# Reading the interface of a minibinder for YbeY

The target is the bacterial endoribonuclease YbeY.

Target sequence: MPILISNKQKTIRIDRRKIRKKAEKFLRDLAHPDAELSILFVNDEEITRLNELYLKRSGPTNVISFPMYSPDLSSIHPEILGDVVISMETASREAEQEAISLEAKTDWLLVHGILHLLGYDHEKAKDARIMFKKEKELLDLLRRK

Starting binder: DYFVQRYPSPEQREQVRIALEALAEPLPNDTGDPRIRRFRPLAGREVWLVFRGDEVEEVIFLR

This is the structural model for those sequences.
């Protein structure tokens, strides 16, 4: 099962093997152990470009998900979830502002991005509660091992 | 050695198009079919978008 990790920023060191193992653990708990996923780490310049050009939103953001998944389509094809794009510069600033480690912030962004690929959202209050509960459950998996 | 994903809504097909245009490497269209645009996404699996006019009609994943 391919979880591909790309790092296109040089300011902040990324432990790709640790990120892959976390993503694999999340996908197993979500009942998608064989899903295909890519995770891309970028700087503010690149994520701003993606946000403005493809999502019509201004400025940098912490994470963008580009979903390719549809649960309605098939049980006989490889599950292709899509891409999670994380700005390490925005993540670092937000971790400082929130007084948490960059690792904790990155873990949250990864979980958040994966859940969006799977169709979770937080537009309505009920959906936000469900998504937040799932995020907490997944992050708690990291504390057990 | 391919499969077709028939996304049920135009919105989902547009989301796939956006993902490929944003992140995938476009490949030359040497298929002989002008409706096809080829991409190699970060995951490496080649993907074809088949257009009807300006709308994506099918998504084909290779290998």
């Amino acid at each position: 099962m391919p979880i591909l990790i790309s790092n296109k920023q040089k300011t902040i060191r990324i432990d790709r093997r640790k990120i892959r193992k976390k993503a694999e653990k999340f996908l197993r708990d979500l009942a998608h152990p064989d899903a295909e996923l890519s995770i891309l780490f970028v700087n503010d310049e690149e994520i701003t470009r993606l946000n403005e050009l493809y999502l019509k939103r201004s400025g940098p953001t912490n994470v963008i998900s580009f979903p390719m998944y549809s649960p309605d389509l098939s049980s006989i094809h490889p599950e292709i979830l899509g891409d999670v794009v994380i700005s390490m510069e925005t993540a670092s600033r937000e971790a400082e502002q929130e007084a948490i480690s960059l690792e904790a912030k990155t873990d949250w962004l990864l979980v958040h991005g994966i859940l969006h690929l799977l169709g979770y959202d937080h537009e309505k209050a009920k959906d936000a509660r469900i998504m937040f509960k799932k995020e907490k459950e997944l992050l708690d998996l990291l504390r057990r091992k | 050695d391919y499969f077709v994903q028939r996304y049920p809504s135009p919105e989902q097909r547009e989301q796939v198009r956006i993902a490929l245009e944003a992140l995938a490497e476009p490949l030359p269209n040497d298929t002989g079919d002008p409706r096809i645009r080829r991409f190699r996404p970060l995951a490496g699996r080649e993907v074809w978008l088949v257009f009807r006019g300006d709308e994506v009609e099918e998504v084909i994943f290779l290998r």

Every structure and outcome here is a computed prediction, not a laboratory measurement.

## The binder's helix and strands

Round 1. If L20Y/E21R/L23I were made in the binder, would binding suffer?

Prediction: Yes, it would. In the starting helix, L20 rests on target M68, the E21 backbone hydrogen-bonds to target Y54, and L23 nestles among target L50, F66, D83 and V85. The variant cannot be placed reliably. A bulkier tyrosine or differently branched isoleucine may fit poorly.

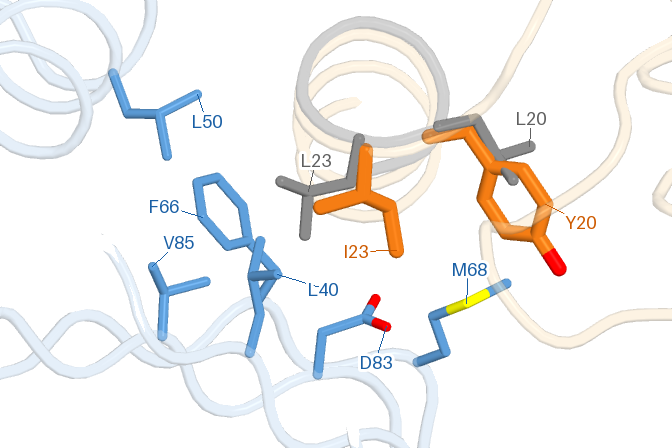
L23I and L20Y overlaid on the earlier pose near target L50, F66 and M68, with old side chains gray, new ones orange and target residues blue. Dashes in these pictures mark polar contacts in a single prediction; the text counts only contacts that most of the models share.

Round 2. Should F3Q/Y7A/A19V go into affinity maturation?

Prediction: No; it seems to undermine binding. Binder F3 lies against target H77, P78 and I80, Y7 hydrogen-bonds to the backbone of target M68, and A19 meets target F66. Removing two aromatic rings plausibly loosens the hold on the target's loop, though the new contacts are uncertain.

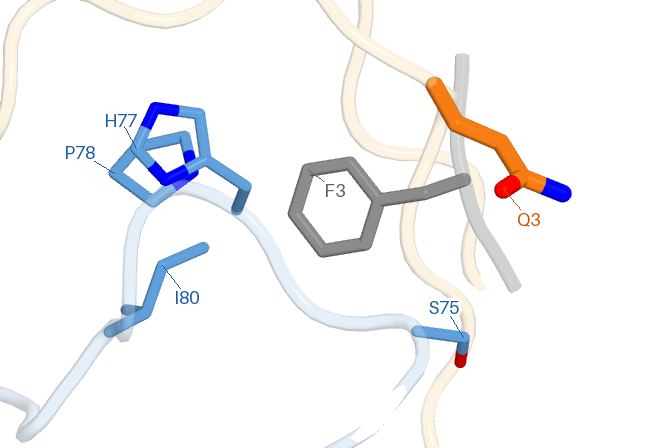
F3Q beside target H77, P78 and I80.

Round 3. Would one expect A19V/R45M/F61W to bind less well than the starting design?

Prediction: Yes, weaker binding is expected. Methionine cannot keep binder R45's salt bridge to target E36. Valine adds bulk beside target F66, as tryptophan does where binder F61 meets target M68 and I80. With no dependable pose, any of these could be responsible.

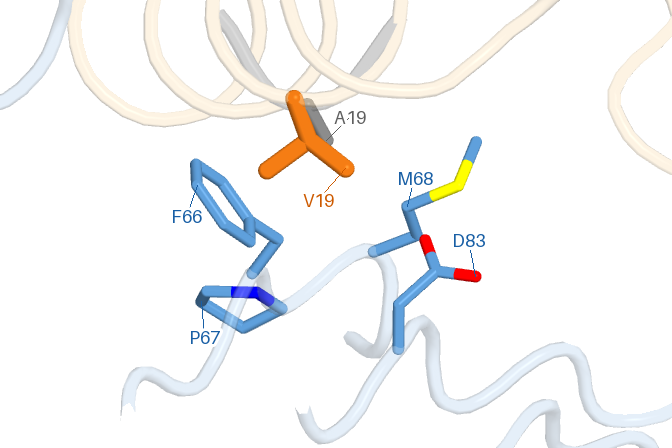
A19V overlaid on the earlier pose near target F66 and M68.

Round 4. If A22L were made, would binding suffer?

Prediction: No, it would hold steady. Alanine in this helix position touches target Y54 and F66, while leucine reaches target L50, L53 and Y54. Other contacts disappear, including binder E21's backbone hydrogen bond, so gains and losses may cancel. The starting design stays.

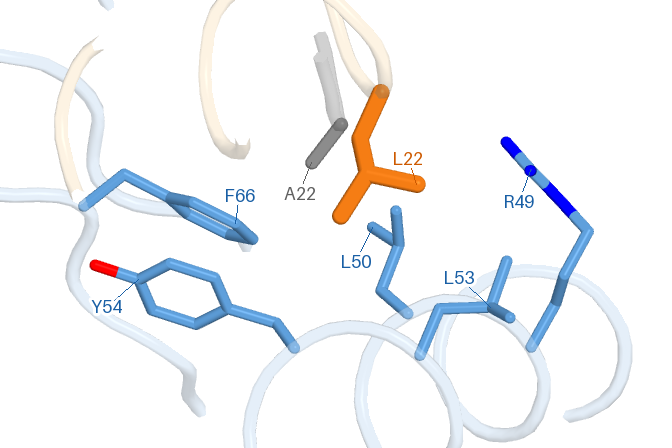
A22L among target L50, L53, Y54 and F66.

Round 5. Should R6Y/A19W/E21W be carried forward?

Prediction: No; it appears to weaken binding. Binder R6 only grazes target L73, but A19 sits directly against target F66, where tryptophan may lack room. No trustworthy placement emerges to test that inference.

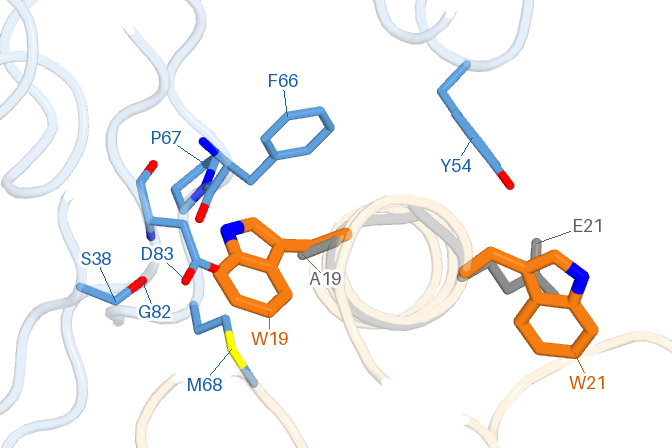
A19W and E21W overlaid on the earlier pose near target Y54 and F66.

Round 6. Would one anticipate weaker binding from R45L?

Prediction: Yes, weaker binding is anticipated. This lone mutation removes the positive charge that pairs a binder strand with target E36, and the binder's position becomes uncertain. The salt bridge probably matters, which also fits R45M in round 3.

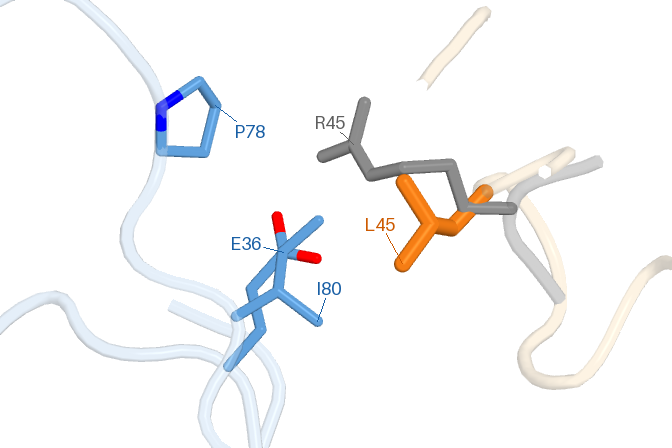
R45L overlaid on the earlier pose near target E36, P78 and I80.

Round 7. If F3Q/L23K/F61S were made, would binding suffer?

Prediction: Yes, it would. Three hydrophobic binder side chains turn polar, and no convincing pose remains. Lysine could in principle pair with target D83, but burying its charge beside target L50, F66 and V85 is probably costly. The other mutations remove rings that cover target I80.

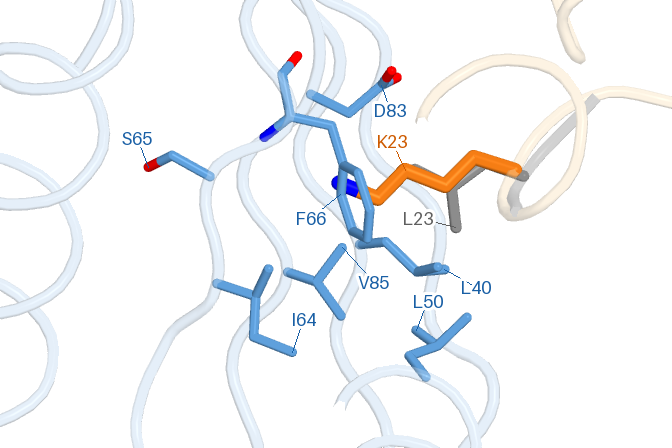
L23K overlaid on the earlier pose among target L50, F66, D83 and V85.

Round 8. Should P8D/I18V/A19I go into the design?

Prediction: No; it seems to impair binding. Binder P8 skims the target's loop near D72, which could repel aspartate. In the helix, valine shortens a side chain resting on target Y54 and F66, while isoleucine may crowd that same F66. The variant's own contacts are unresolved.

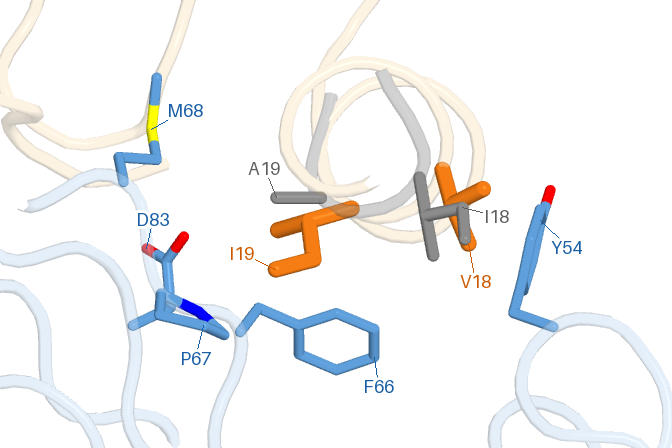
A19I and I18V overlaid on the earlier pose near target Y54 and F66.

Round 9. Would one expect F3L/G44S/R45K to bind less well?

Prediction: Yes, weaker binding is expected. Binder G44 hardly reaches target L4. Leucine keeps position 3 hydrophobic and lysine keeps position 45 positive, yet the variant finds no reliable placement. Shape and reach may matter too, although no mutation is isolated here.

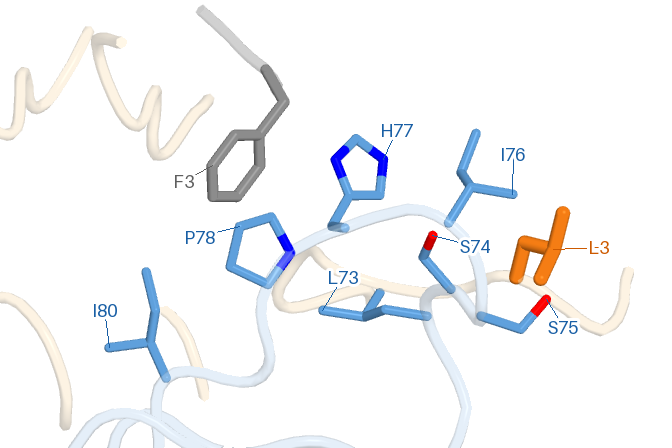
F3L overlaid on the earlier pose near target H77, P78 and I80.

Round 10. If Y7T/L20F/E21D were made, would binding suffer?

Prediction: Yes, so the starting design still stands. Threonine is probably too short to reproduce binder Y7's hydrogen bond and its packing on target S70 and L73. Phenylalanine may also crowd target M68, but the modelled complex is too uncertain to tell.

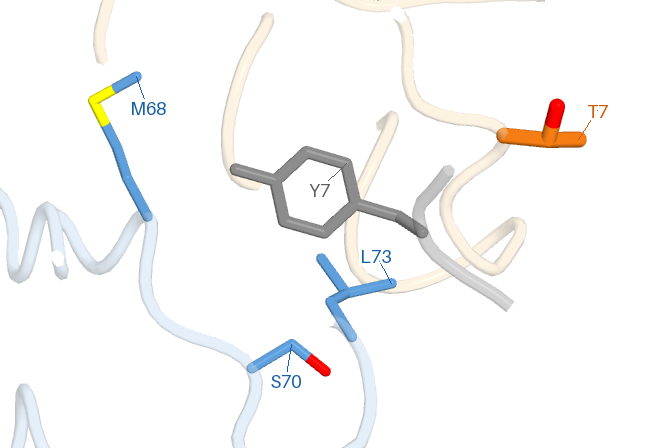
Y7T overlaid on the earlier pose near target M68, S70 and L73.

## The target's strands and neighboring loops

Round 11. Should A43L go into affinity maturation?

Prediction: Yes; it seems to boost binding greatly. Alanine in this binder loop scarcely reaches target L4, whereas leucine lies against target E36 and L37. Binder A19 also gains contact with target M68. The longer hydrophobic side chain probably covers unused surface. This becomes the best design so far.

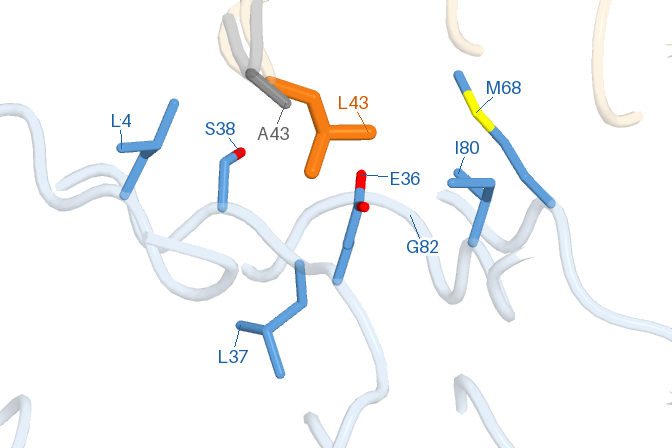
A43L beside target L4, E36 and L37.

Round 12. Would one expect A22L/L42R/L43R to bind less well than the best design so far?

Prediction: Yes, far weaker binding is expected. Binder L42 rests on target L40, and L43 on target E36 and L37; the variant has no credible pose. Since A22L alone is neutral in round 4, suspicion falls on the adjacent positive charges replacing hydrophobic packing.

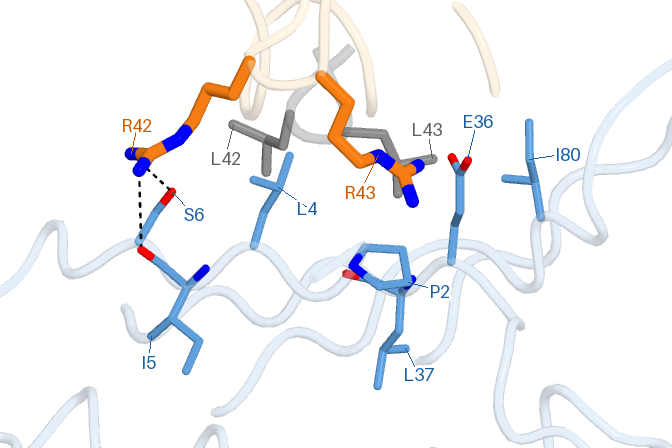
L43R and L42R near target L4, E36 and L37.

Round 13. If F3H/R6Y/A19Q were made, would binding suffer?

Prediction: Yes, severely. Histidine offers target H77, P78 and I80 a smaller, more polar ring. Glutamine puts polar bulk where binder A19 meets target F66 and M68. Either could disrupt packing, but the new arrangement is unclear.

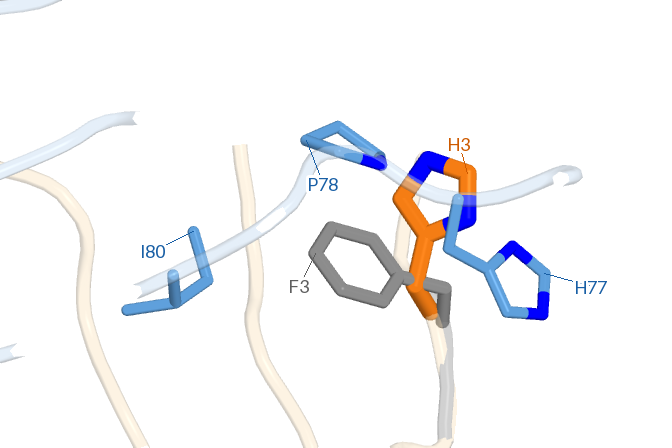
F3H overlaid on the earlier pose near target H77, P78 and I80.

Round 14. Should L42R be adopted on its own?

Prediction: No; it seems to undermine binding. Arginine trades leucine's contact with target L40 for packing on target L4 and hydrogen bonds to target S6 and S38. However, it approaches the positive target K8, and binder L23 loses target V85. Repulsion and lost packing may outweigh the new bonds.

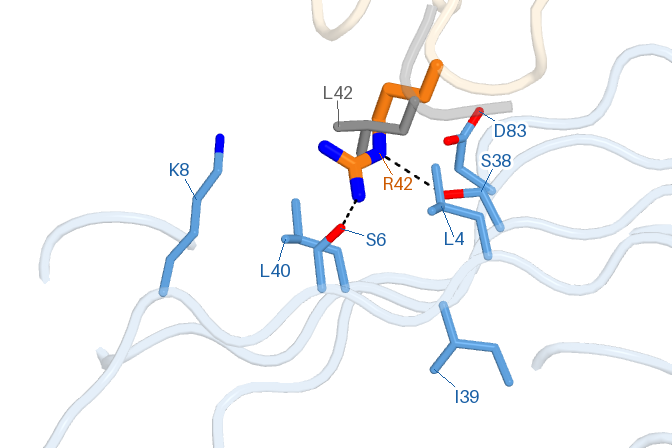
L42R among target S6, K8, S38 and L40.

## In and around the binder's helix

Round 15. Would one anticipate weaker binding from E14D/A19G/A22L?

Prediction: No; better binding is anticipated, and all three mutations are kept. Binder position 14 makes no lasting contact before or after. Glycine gives up alanine's packing on target F66 and M68, while leucine again reaches target L50, L53 and Y54. Binder E21 loses its hydrogen bond to target Y54, but binder Q15 gains one. Perhaps glycine lets the helix settle so that leucine pays off, though their contributions cannot be separated.

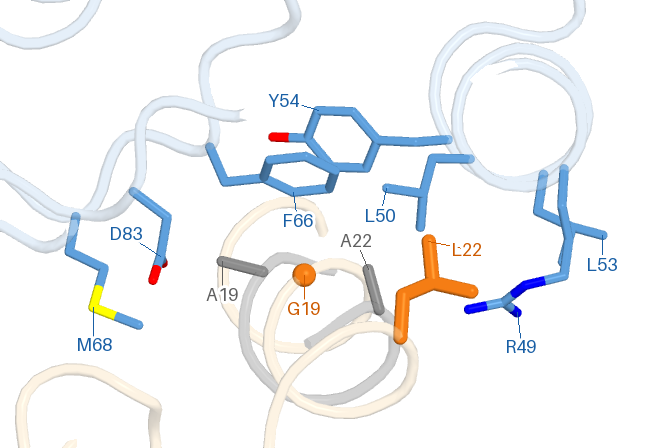
A22L and A19G near target L50, L53, Y54 and F66.

Round 16. If P10A/A24G/P41T were made, would binding suffer?

Prediction: No, it would improve, and this set is carried forward too. Binder positions 10 and 24 have no stable target contact in either form. On a binder strand, T41 newly meets target M68, while binder R6 and P8 settle against target L73. Replacing prolines and adding glycine may let the backbone adjust, but no single mutation earns the credit.

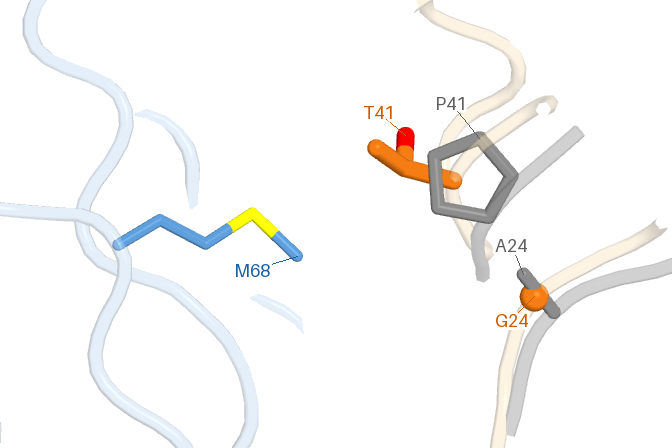
P41T and A24G shown with target M68.

## The binder's sheet and adjoining loops

Round 17. Should L43A/F61R/R63L go into the design?

Prediction: No; it seems to weaken binding sharply. Alanine surrenders binder L43's packing on target P2, L4, E36 and L37. Binder R61 hydrogen-bonds to the backbone of target P78 but leaves target M68, and binder F3 loses target P78 and I80. Position 63 has little contact to lose. Round 11 suggests that L43A explains part of the decline.

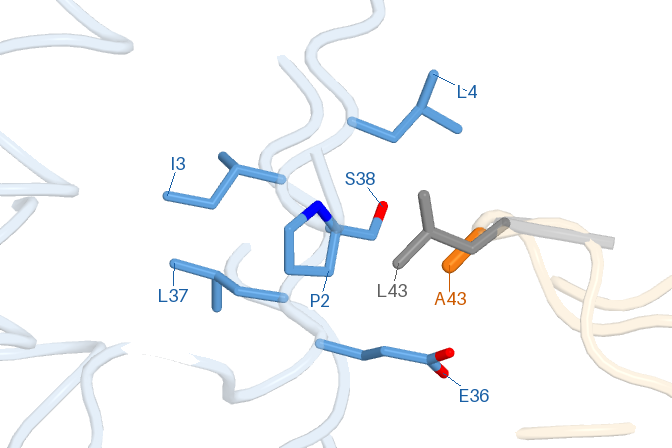
L43A near target P2, L4, E36 and L37.

Round 18. Would one expect F3Y/Q5M/F61M to bind less well than the best design so far?

Prediction: Yes, weaker binding is expected. Binder Y3 keeps most of phenylalanine's contacts but loses target I80. Methionine at position 5 forfeits glutamine's hydrogen bond to target S74, and at position 61 it holds target I80 without M68. These losses probably add up.

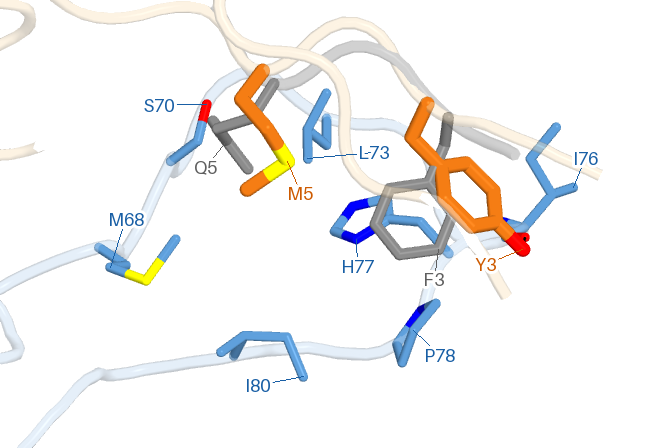
F3Y and Q5M near target M68, H77, P78 and I80.

## What YbeY asks of a binder

The best design overall comes from round 16. It carries P10A/E14D/A19G/A22L/A24G/P41T/A43L and is predicted to bind far better than the start, with a confidently modelled interface.

Final binder: DYFVQRYPSAEQRDQVRIGLELLGEPLPNDTGDPRIRRFRTLLGREVWLVFRGDEVEEVIFLR

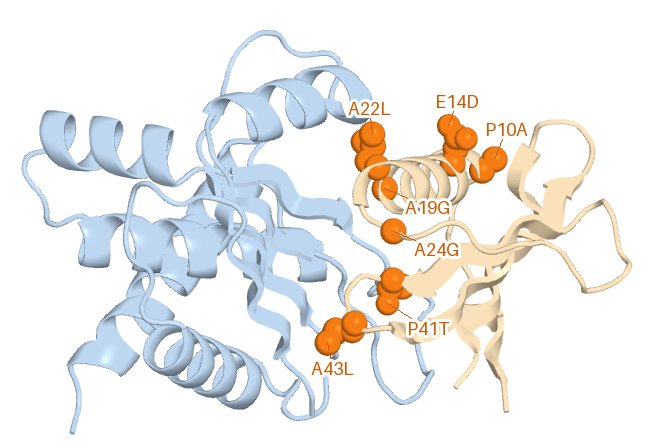
The final complex, with the target pale blue, the binder pale orange and side chains that differ from the start as orange spheres.

The predictions most clearly favor three binder residues tested individually: leucine at 43 against target E36 and L37, arginine at 45 pairing with target E36, and leucine over arginine at 42, where a positive charge comes close to target K8.

Evidence from combined mutations is less direct. It favors keeping the binder's aromatic F3, Y7 and F61 along the target loop from M68 to I80, with Q5 supplying a hydrogen bond. On the binder helix, it favors L20 against target M68, L23 against target L50 and F66, and a tiny residue at 19 together with leucine at 22. The predictions argue against bulk at 19, charges in place of the interface leucines, and trading hydrophobic packing merely to gain hydrogen bonds.